The target was a 1,4-alpha-glucan branching enzyme from Alphaproteobacteria, or possibly one domain of it. The site spanned several strands and their adjoining loops, where hydrophobic patches lay among charged and polar side chains.

Target sequence: MATQHHGKSESHETRDHETIRRWAEERKAVPATVRGTARGDDEAGILRFDFVGDGQKREEALEEISWDEFFEKFDEAKLTFLYQDRTADGHVSRFNKFVRH

Starting binder sequence: SERERVDRLLTEFLVGEDPDPIVEDPETERSADRLNKVAVRFLAAPRPSRALVRRADREYRYFMRLLRESRRRRAQ

Predicted complex (target, then binder):
Amino acid sequence: MATQHHGKSESHETRDHETIRRWAEERKAVPATVRGTARGDDEAGILRFDFVGDGQKREEALEEISWDEFFEKFDEAKLTFLYQDRTADGHVSRFNKFVRH
Amino acid sequence: SERERVDRLLTEFLVGEDPDPIVEDPETERSADRLNKVAVRFLAAPRPSRALVRRADREYRYFMRLLRESRRRRAQ
């Protein structure tokens, strides 16, 4: 009975802004939008994270936005965040997905 | 066209209608990272090059193969 927690990858979903921000910040990611995908001046386009830690080069196709702008679009677009904390072999996971609910 | 097909697939990958895209291992995660990079570059480009279209298509198919294999292992 005590072994069901070891080595198992689980997916999670959330709409909680604090959970999403912490997940990203723990992985040295910044909130971003894909350039050219916004429909208007007052909203972000397709949402993404840009993982910028440890000397990684910034992705030129992404534009960093504030967390406020990110979550405004997230809520307006009625998104849910799908993510994993760790892979099945126990490494930190960066896999994430935004899906419409 | 090939470009239009790839556009649809990459948009679905980024904004997703698949509710269960679980990453189970480092190779699948690395593949997802590569696909994400090529997808954002593709979608940000007004006219993606043929090389970018082919690379995006290859990366998408490779990732989807890994993901399907991962799902089969979990289902057993």

The starting design was a 76-residue minibinder with three helices. Its Leu14, at the end of helix 1, rested on target Ile46 and Arg48, and the following loop covered target Phe95. In helix 2, Asn36 hydrogen-bonded to target Arg48, Val40 and Ala44 made packing contacts, and Arg41 paired with target Glu59.

All structures were computed, and effects on binding were inferred from scoring the modelled interfaces rather than measured. Each design added mutations to the best binder so far, termed the reference, and was compared with it.

## Design 1

Glu24Gln/Leu43Arg was predicted to be deleterious, so the starting design remained the reference. In helix 2, Arg43 packed against target Val34, which leucine had only grazed, while loop position 24 stayed peripheral. Binder Glu29 gained a hydrogen bond to the target Phe95 backbone, but binder Phe13 and Leu14 lost contacts with target Lys97 and Ile46, respectively, possibly outweighing the gains.

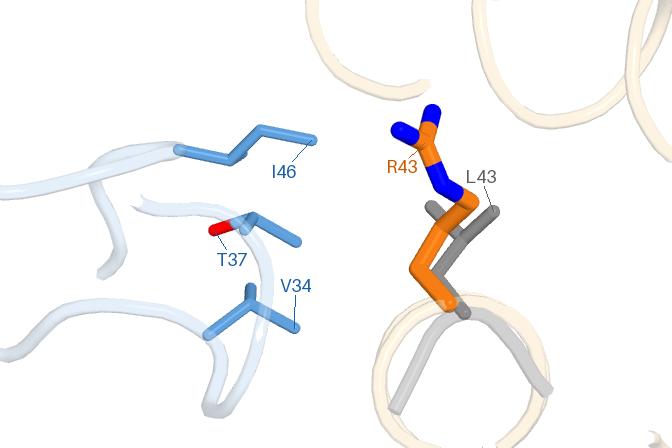
Leu43Arg near target Val34, Thr37 and Ile46, with the old side chain gray, the new one orange and target residues blue. These views use one predicted model apiece and draw its polar contacts as dashes; the text goes by what most predictions agree on, which may be fewer bonds.

## Design 2

Ile22Val/Val53Thr outperformed the reference in silico and replaced it. Loop residue Val22 brushed target Ser9, Ser11 and Gln84 just as isoleucine had, and position 53 in helix 3 made no consistent contact either way. Binder Phe13 lost its backbone hydrogen bond to target Lys97, so the contacts did not explain the gain.

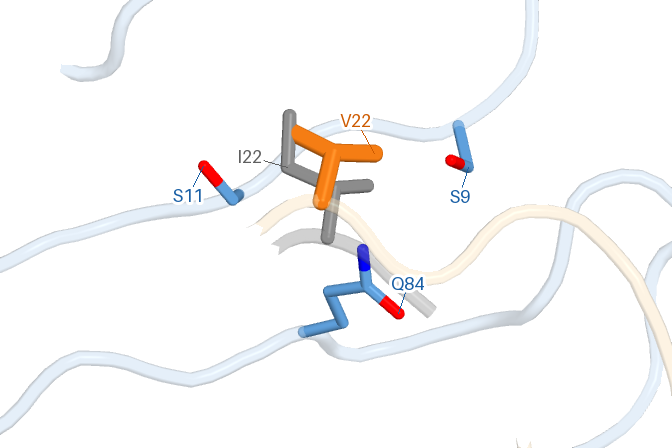
Ile22Val beside target Ser9, Ser11 and Gln84.

## Design 3

Glu24Thr/Val40Met was expected to give a weaker binder. Val40 had fitted among target Val34, Glu59, Ala61 and Leu62, whereas the longer methionine reached Arg48 and left Ala61. A compact side chain may suit this patch better, although the peripheral loop mutation at position 24 could also have contributed.

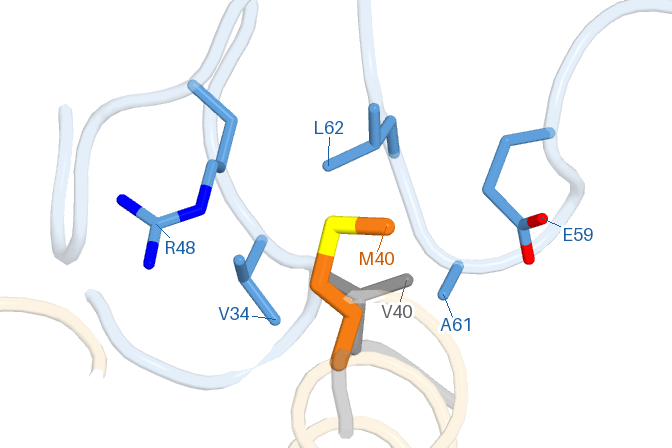
Val40Met among target Val34, Arg48, Glu59, Ala61 and Leu62.

## Design 4

Asn36Ser/Asp57Gln was predicted to be neutral and was not retained. Serine preserved the hydrogen bond to target Arg48, suggesting that either small polar residue could serve, while position 57 in helix 3 stayed outside the interface. Shifts elsewhere, including a lost hydrogen bond between binder Glu29 and target Ser93, had no evident net cost.

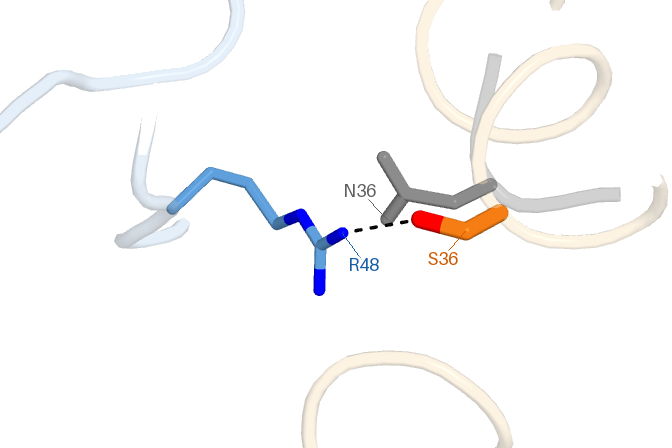
Asn36Ser next to target Arg48.

## Design 5

The loop mutations Val15Asp/Asp18Tyr were inferior by the score. Asp15 formed a salt bridge with target Arg100 but gave up valine's packing on Ile46 and Arg100. Tyr18 added packing on target Glu13, Leu82 and Val99 and a hydrogen bond to Glu13. Placing a carboxylate at a partly hydrophobic site may have cost more than these contacts returned.

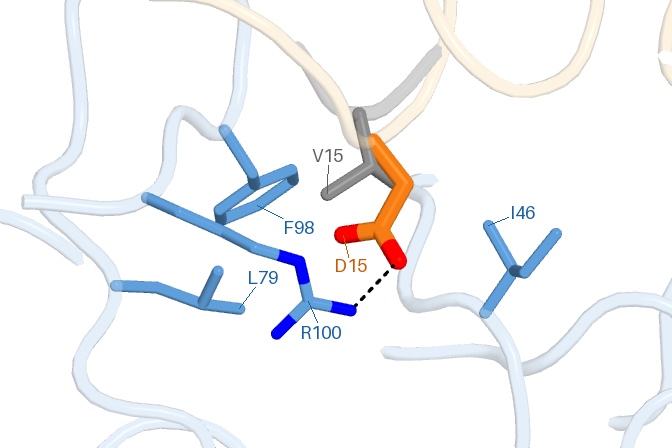
Val15Asp with target Ile46, Leu79, Phe98 and Arg100.

## Design 6

Phe13Asp/Glu29Arg underperformed severely in silico, and its complex could not be modelled reliably. In the reference, Glu29 of helix 2 hydrogen-bonded to target Ser93 and the Arg94 backbone, an acceptor role that arginine would fill poorly. Phe13 had little target contact, but replacing it with a charge might have disturbed the packing of helix 1.

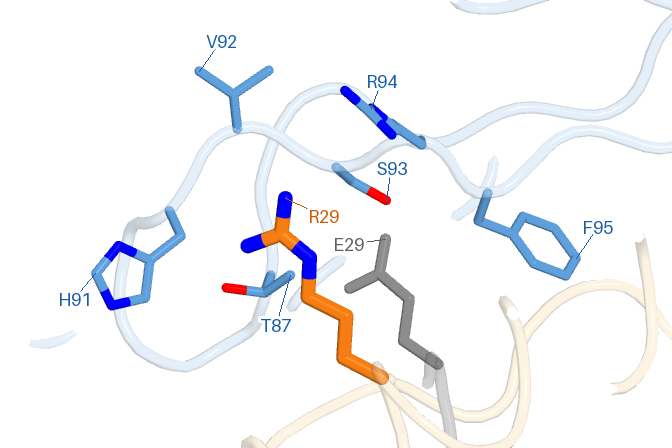
Glu29Arg near target Ser93, Arg94 and Phe95.

## Design 7

A weaker binder was expected from Glu17Ala/Asn36Val. Valine, lacking a polar side chain, lost the hydrogen bond to target Arg48, and the binder Leu14 backbone also released that arginine. Loop position 17 only skimmed target Arg100 before and after, making position 36 the likelier cause.

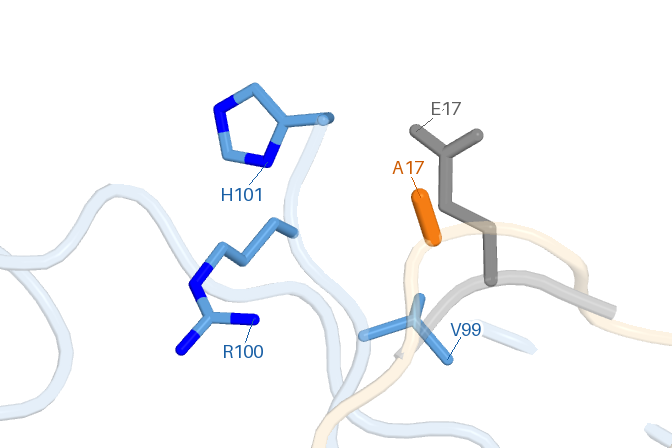
Glu17Ala beside target Val99, Arg100 and His101.

## Design 8

Asp18Leu/Arg41Asn was predicted to be strongly deleterious. Leu18 gained packing on target Leu82 and Val99, but the short, neutral Asn41 lost both the salt bridge and the packing with target Glu59. Binder Glu29 also lost its bond to target Ser93. The losses along helix 2 plausibly dominated.

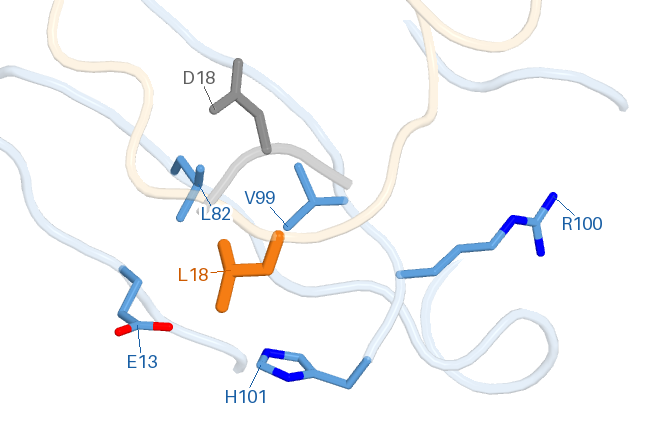
Asp18Leu near target Glu13, Leu82 and Val99, with the old binder superimposed on the new pose.

## Design 9

Val22Leu/Leu43Pro was far inferior by the score, with no trustworthy placement of the binder. Both original residues had touched the target only lightly. Because proline lacks the amide hydrogen needed within a helix, distortion of helix 2 was a reasonable explanation, though the loop mutation was not tested alone.

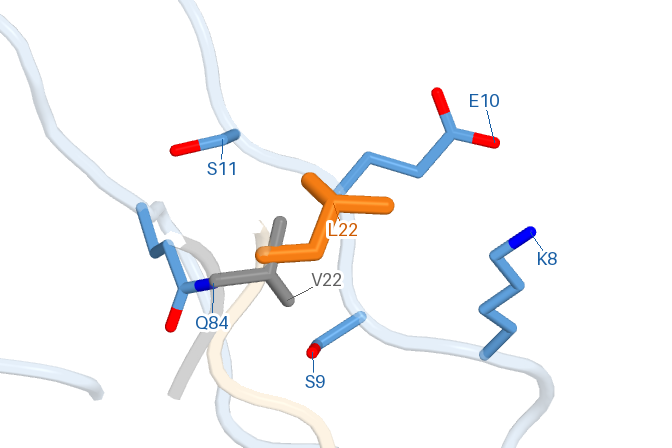
Val22Leu beside target Ser9, Ser11 and Gln84.

## Design 10

Pro19Lys/Pro21Ile was predicted to be beneficial and became the reference. Neither loop proline had held a consistent contact in the preceding reference. Lys19 formed a salt bridge with target Glu13 and lay against Val99, while Ile21 packed on target Phe95 and Lys97. The backbones of binder Glu12 and Phe13 also gained bonds to target Lys97, although binder Leu14 lost its bond to target Arg48. Charge pairing, hydrophobic burial and a freer backbone may all have helped.

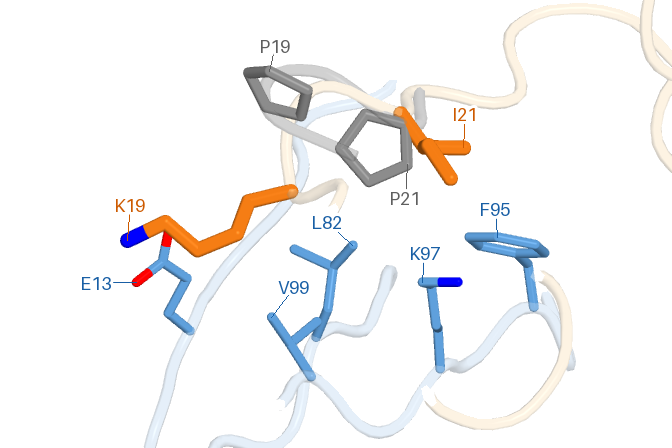
Pro19Lys/Pro21Ile with target Glu13, Leu82, Phe95, Lys97 and Val99.

## Design 11

Thr11Ile/Pro26Leu was expected to yield a stronger binder and was carried forward. At the start of helix 2, proline's packing on target Asp89 gave way to a backbone hydrogen bond, perhaps using the amide hydrogen that leucine restored. Ile11 in helix 1 merely grazed target Ile46, and binder Asp18 gained a backbone bond to target Lys97. The two mutations' contributions could not be separated.

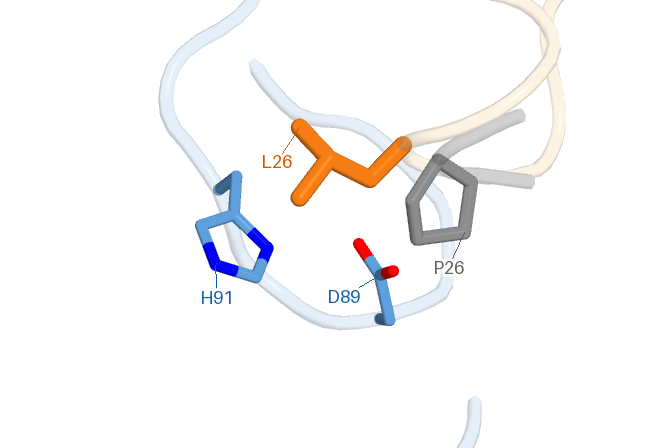
Pro26Leu next to target Asp89 and His91.

## Design 12

Lys19Pro/Glu29Asp underperformed by a wide margin in silico. Restoring proline removed the contacts with target Glu13 and Val99, and binder Glu12, Asp18 and Val23 lost polar links to target Arg100, Lys97 and Ser9, respectively. Asp29 kept glutamate's hydrogen bonds, which pointed toward the loop as the cause without excluding the shorter acid.

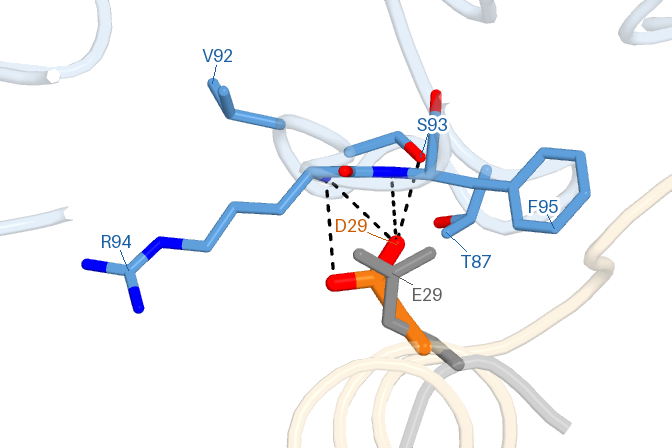
Glu29Asp near target Thr87, Ser93, Arg94 and Phe95.

## Design 13

A much weaker binder was expected from Glu29Val/Asn36Leu. Val29 lost the hydrogen bonds to target Ser93 and the Arg94 and Phe95 backbone, and Leu36 packed against target Arg48 instead of bonding to it. Backbone pairing of binder Leu14 and Gly16 with target Phe98 also disappeared. Hydrophobic side chains seemed poor substitutes at these polar contacts.

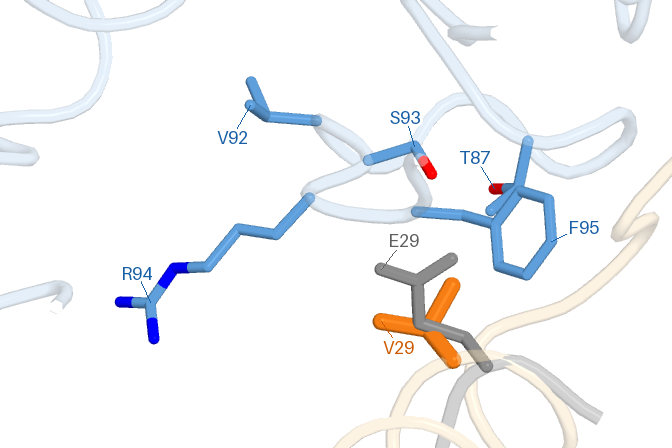
Glu29Val with target Thr87, Ser93, Arg94 and Phe95.

## Design 14

By the score, Asp25His/Asn36Trp was inferior to the reference. Trp36 lay against target Arg48 and Leu62 but lost the hydrogen bond to Arg48, as valine and leucine had. In the loop, His25 lost marginal contacts with target Thr87 and Asp89. Added packing apparently failed to compensate for the polar interaction.

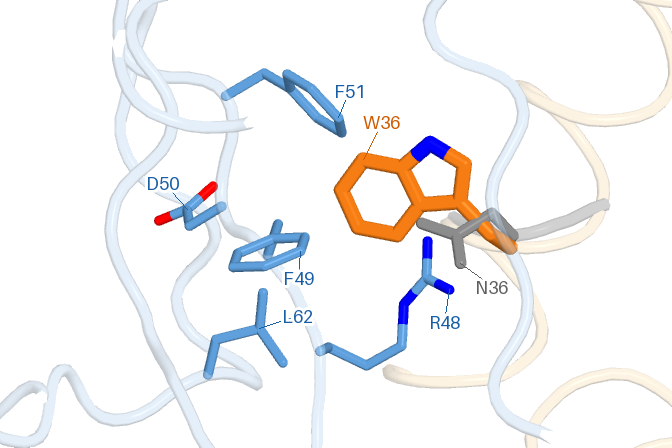
Asn36Trp near target Arg48, Asp50 and Leu62.

## Design 15

Val40Trp/Ala44Tyr was predicted to be highly deleterious, and the binder's position became too uncertain to assign contacts. The original small residues, a turn apart on helix 2, had sat closely against the target around Val34, Arg35 and Ala61. Two aromatic rings probably could not fit there.

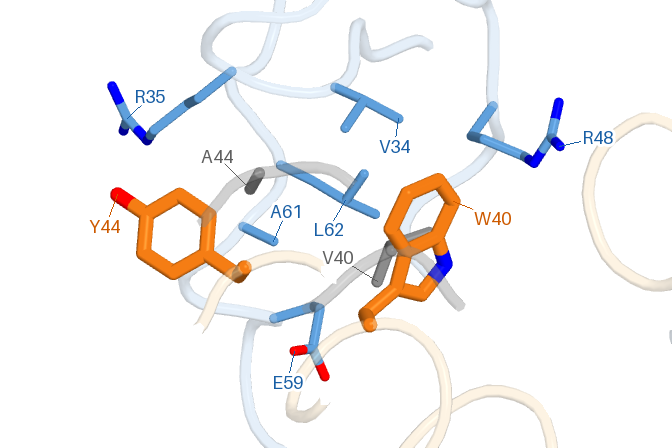
Val40Trp/Ala44Tyr among target Val34, Arg35, Glu59, Ala61 and Leu62.

## Design 16

Glu24Arg/Phe63His underperformed in silico. Position 24 kept its backbone pairing with target Ala88, while His63 in helix 3 lost a glancing contact with target Phe95. Binder Glu12 lost its salt bridge to target Arg100, and binder Leu14 exchanged a bond to target Phe98 for one to Arg48, suggesting an indirect effect.

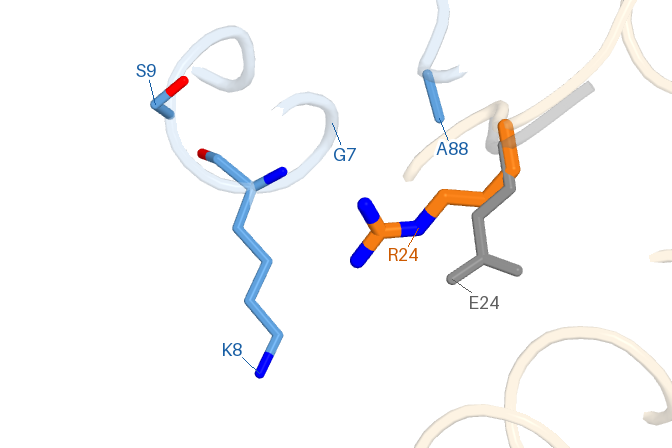
Glu24Arg beside target Lys8, Ser9 and Ala88.

## Design 17

Asn36Ser/Arg41Lys was comparable to the reference by the score and was not adopted. Ser36 again hydrogen-bonded to target Arg48. Lys41 lost the salt bridge and packing with target Glu59 without evident penalty. Given the result with asparagine, a nearby positive charge may have mattered more than the bridge itself.

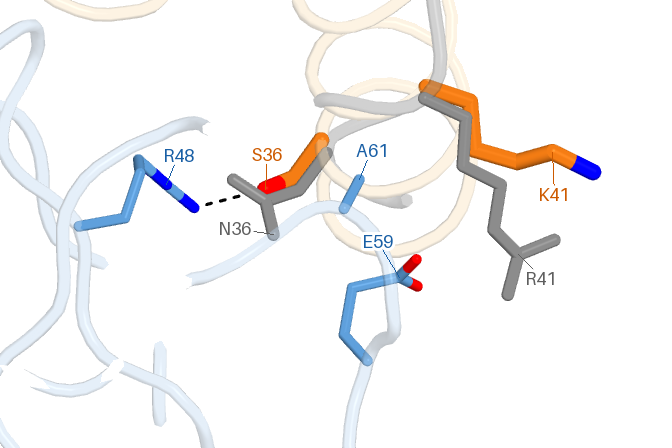
Asn36Ser/Arg41Lys with target Arg48, Glu59 and Ala61.

## Design 18

Glu29Asp/Val40Leu was expected to produce a far weaker binder. Of valine's packing partners, Leu40 retained only target Leu62, and neighbouring Arg41 stopped packing on target Glu59. Asp29 still bonded to target Ser93 but no longer reached the Arg94 and Phe95 backbone. Even conservative changes in length thus appeared able to unseat helix 2.

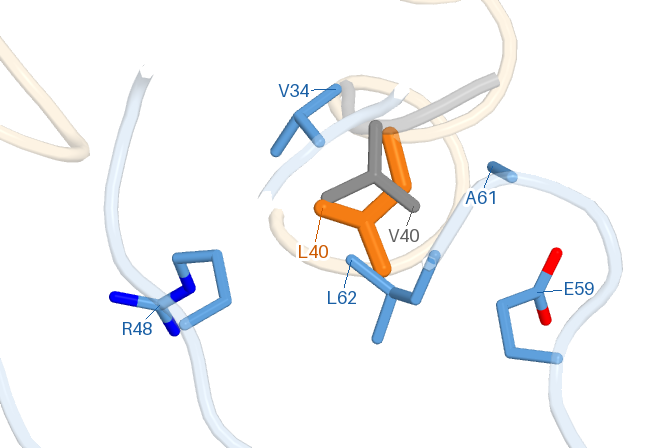
Val40Leu among target Val34, Arg48, Glu59, Ala61 and Leu62.

## The resulting interface

The best binder was design 11, which carried Thr11Ile/Pro19Lys/Pro21Ile/Ile22Val/Pro26Leu/Val53Thr. It was far superior to the starting design by the score, and its interface was predicted with confidence.

Final sequence: SERERVDRLLIEFLVGEDKDIVVEDLETERSADRLNKVAVRFLAAPRPSRALTRRADREYRYFMRLLRESRRRRAQ

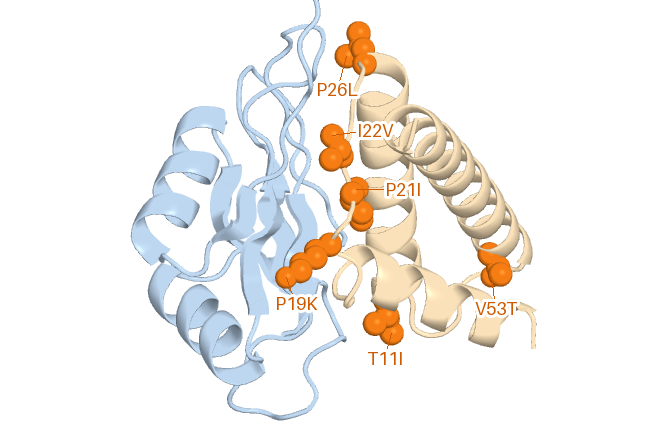
The final complex, with the target pale blue, the binder pale orange and side chains that differ from the start as orange spheres.

Because mutations came in pairs, preferences at single positions remained inferences. Along the end of helix 1 and the following loop, the predictions favored a backbone able to hydrogen-bond to the target, notably at Lys97, Phe98 and Arg100. They also favored hydrophobic residues at binder position 14, against target Ile46, and at 21 and 23, around target Phe95, with lysine at 19 opposite target Glu13.

On helix 2, the favored pattern was a non-proline residue at 26 near target Asp89, glutamate at 29 reaching the target's Ser93 loop, and asparagine or serine at 36 for target Arg48. Compact valine and alanine at 40 and 44, with arginine or lysine at 41 near target Glu59, completed that face. The predictions argued against proline at 19 or 43, aspartate at 13 or 15, substitutes for Glu29, hydrophobic residues at 36 and added bulk at 40 and 44.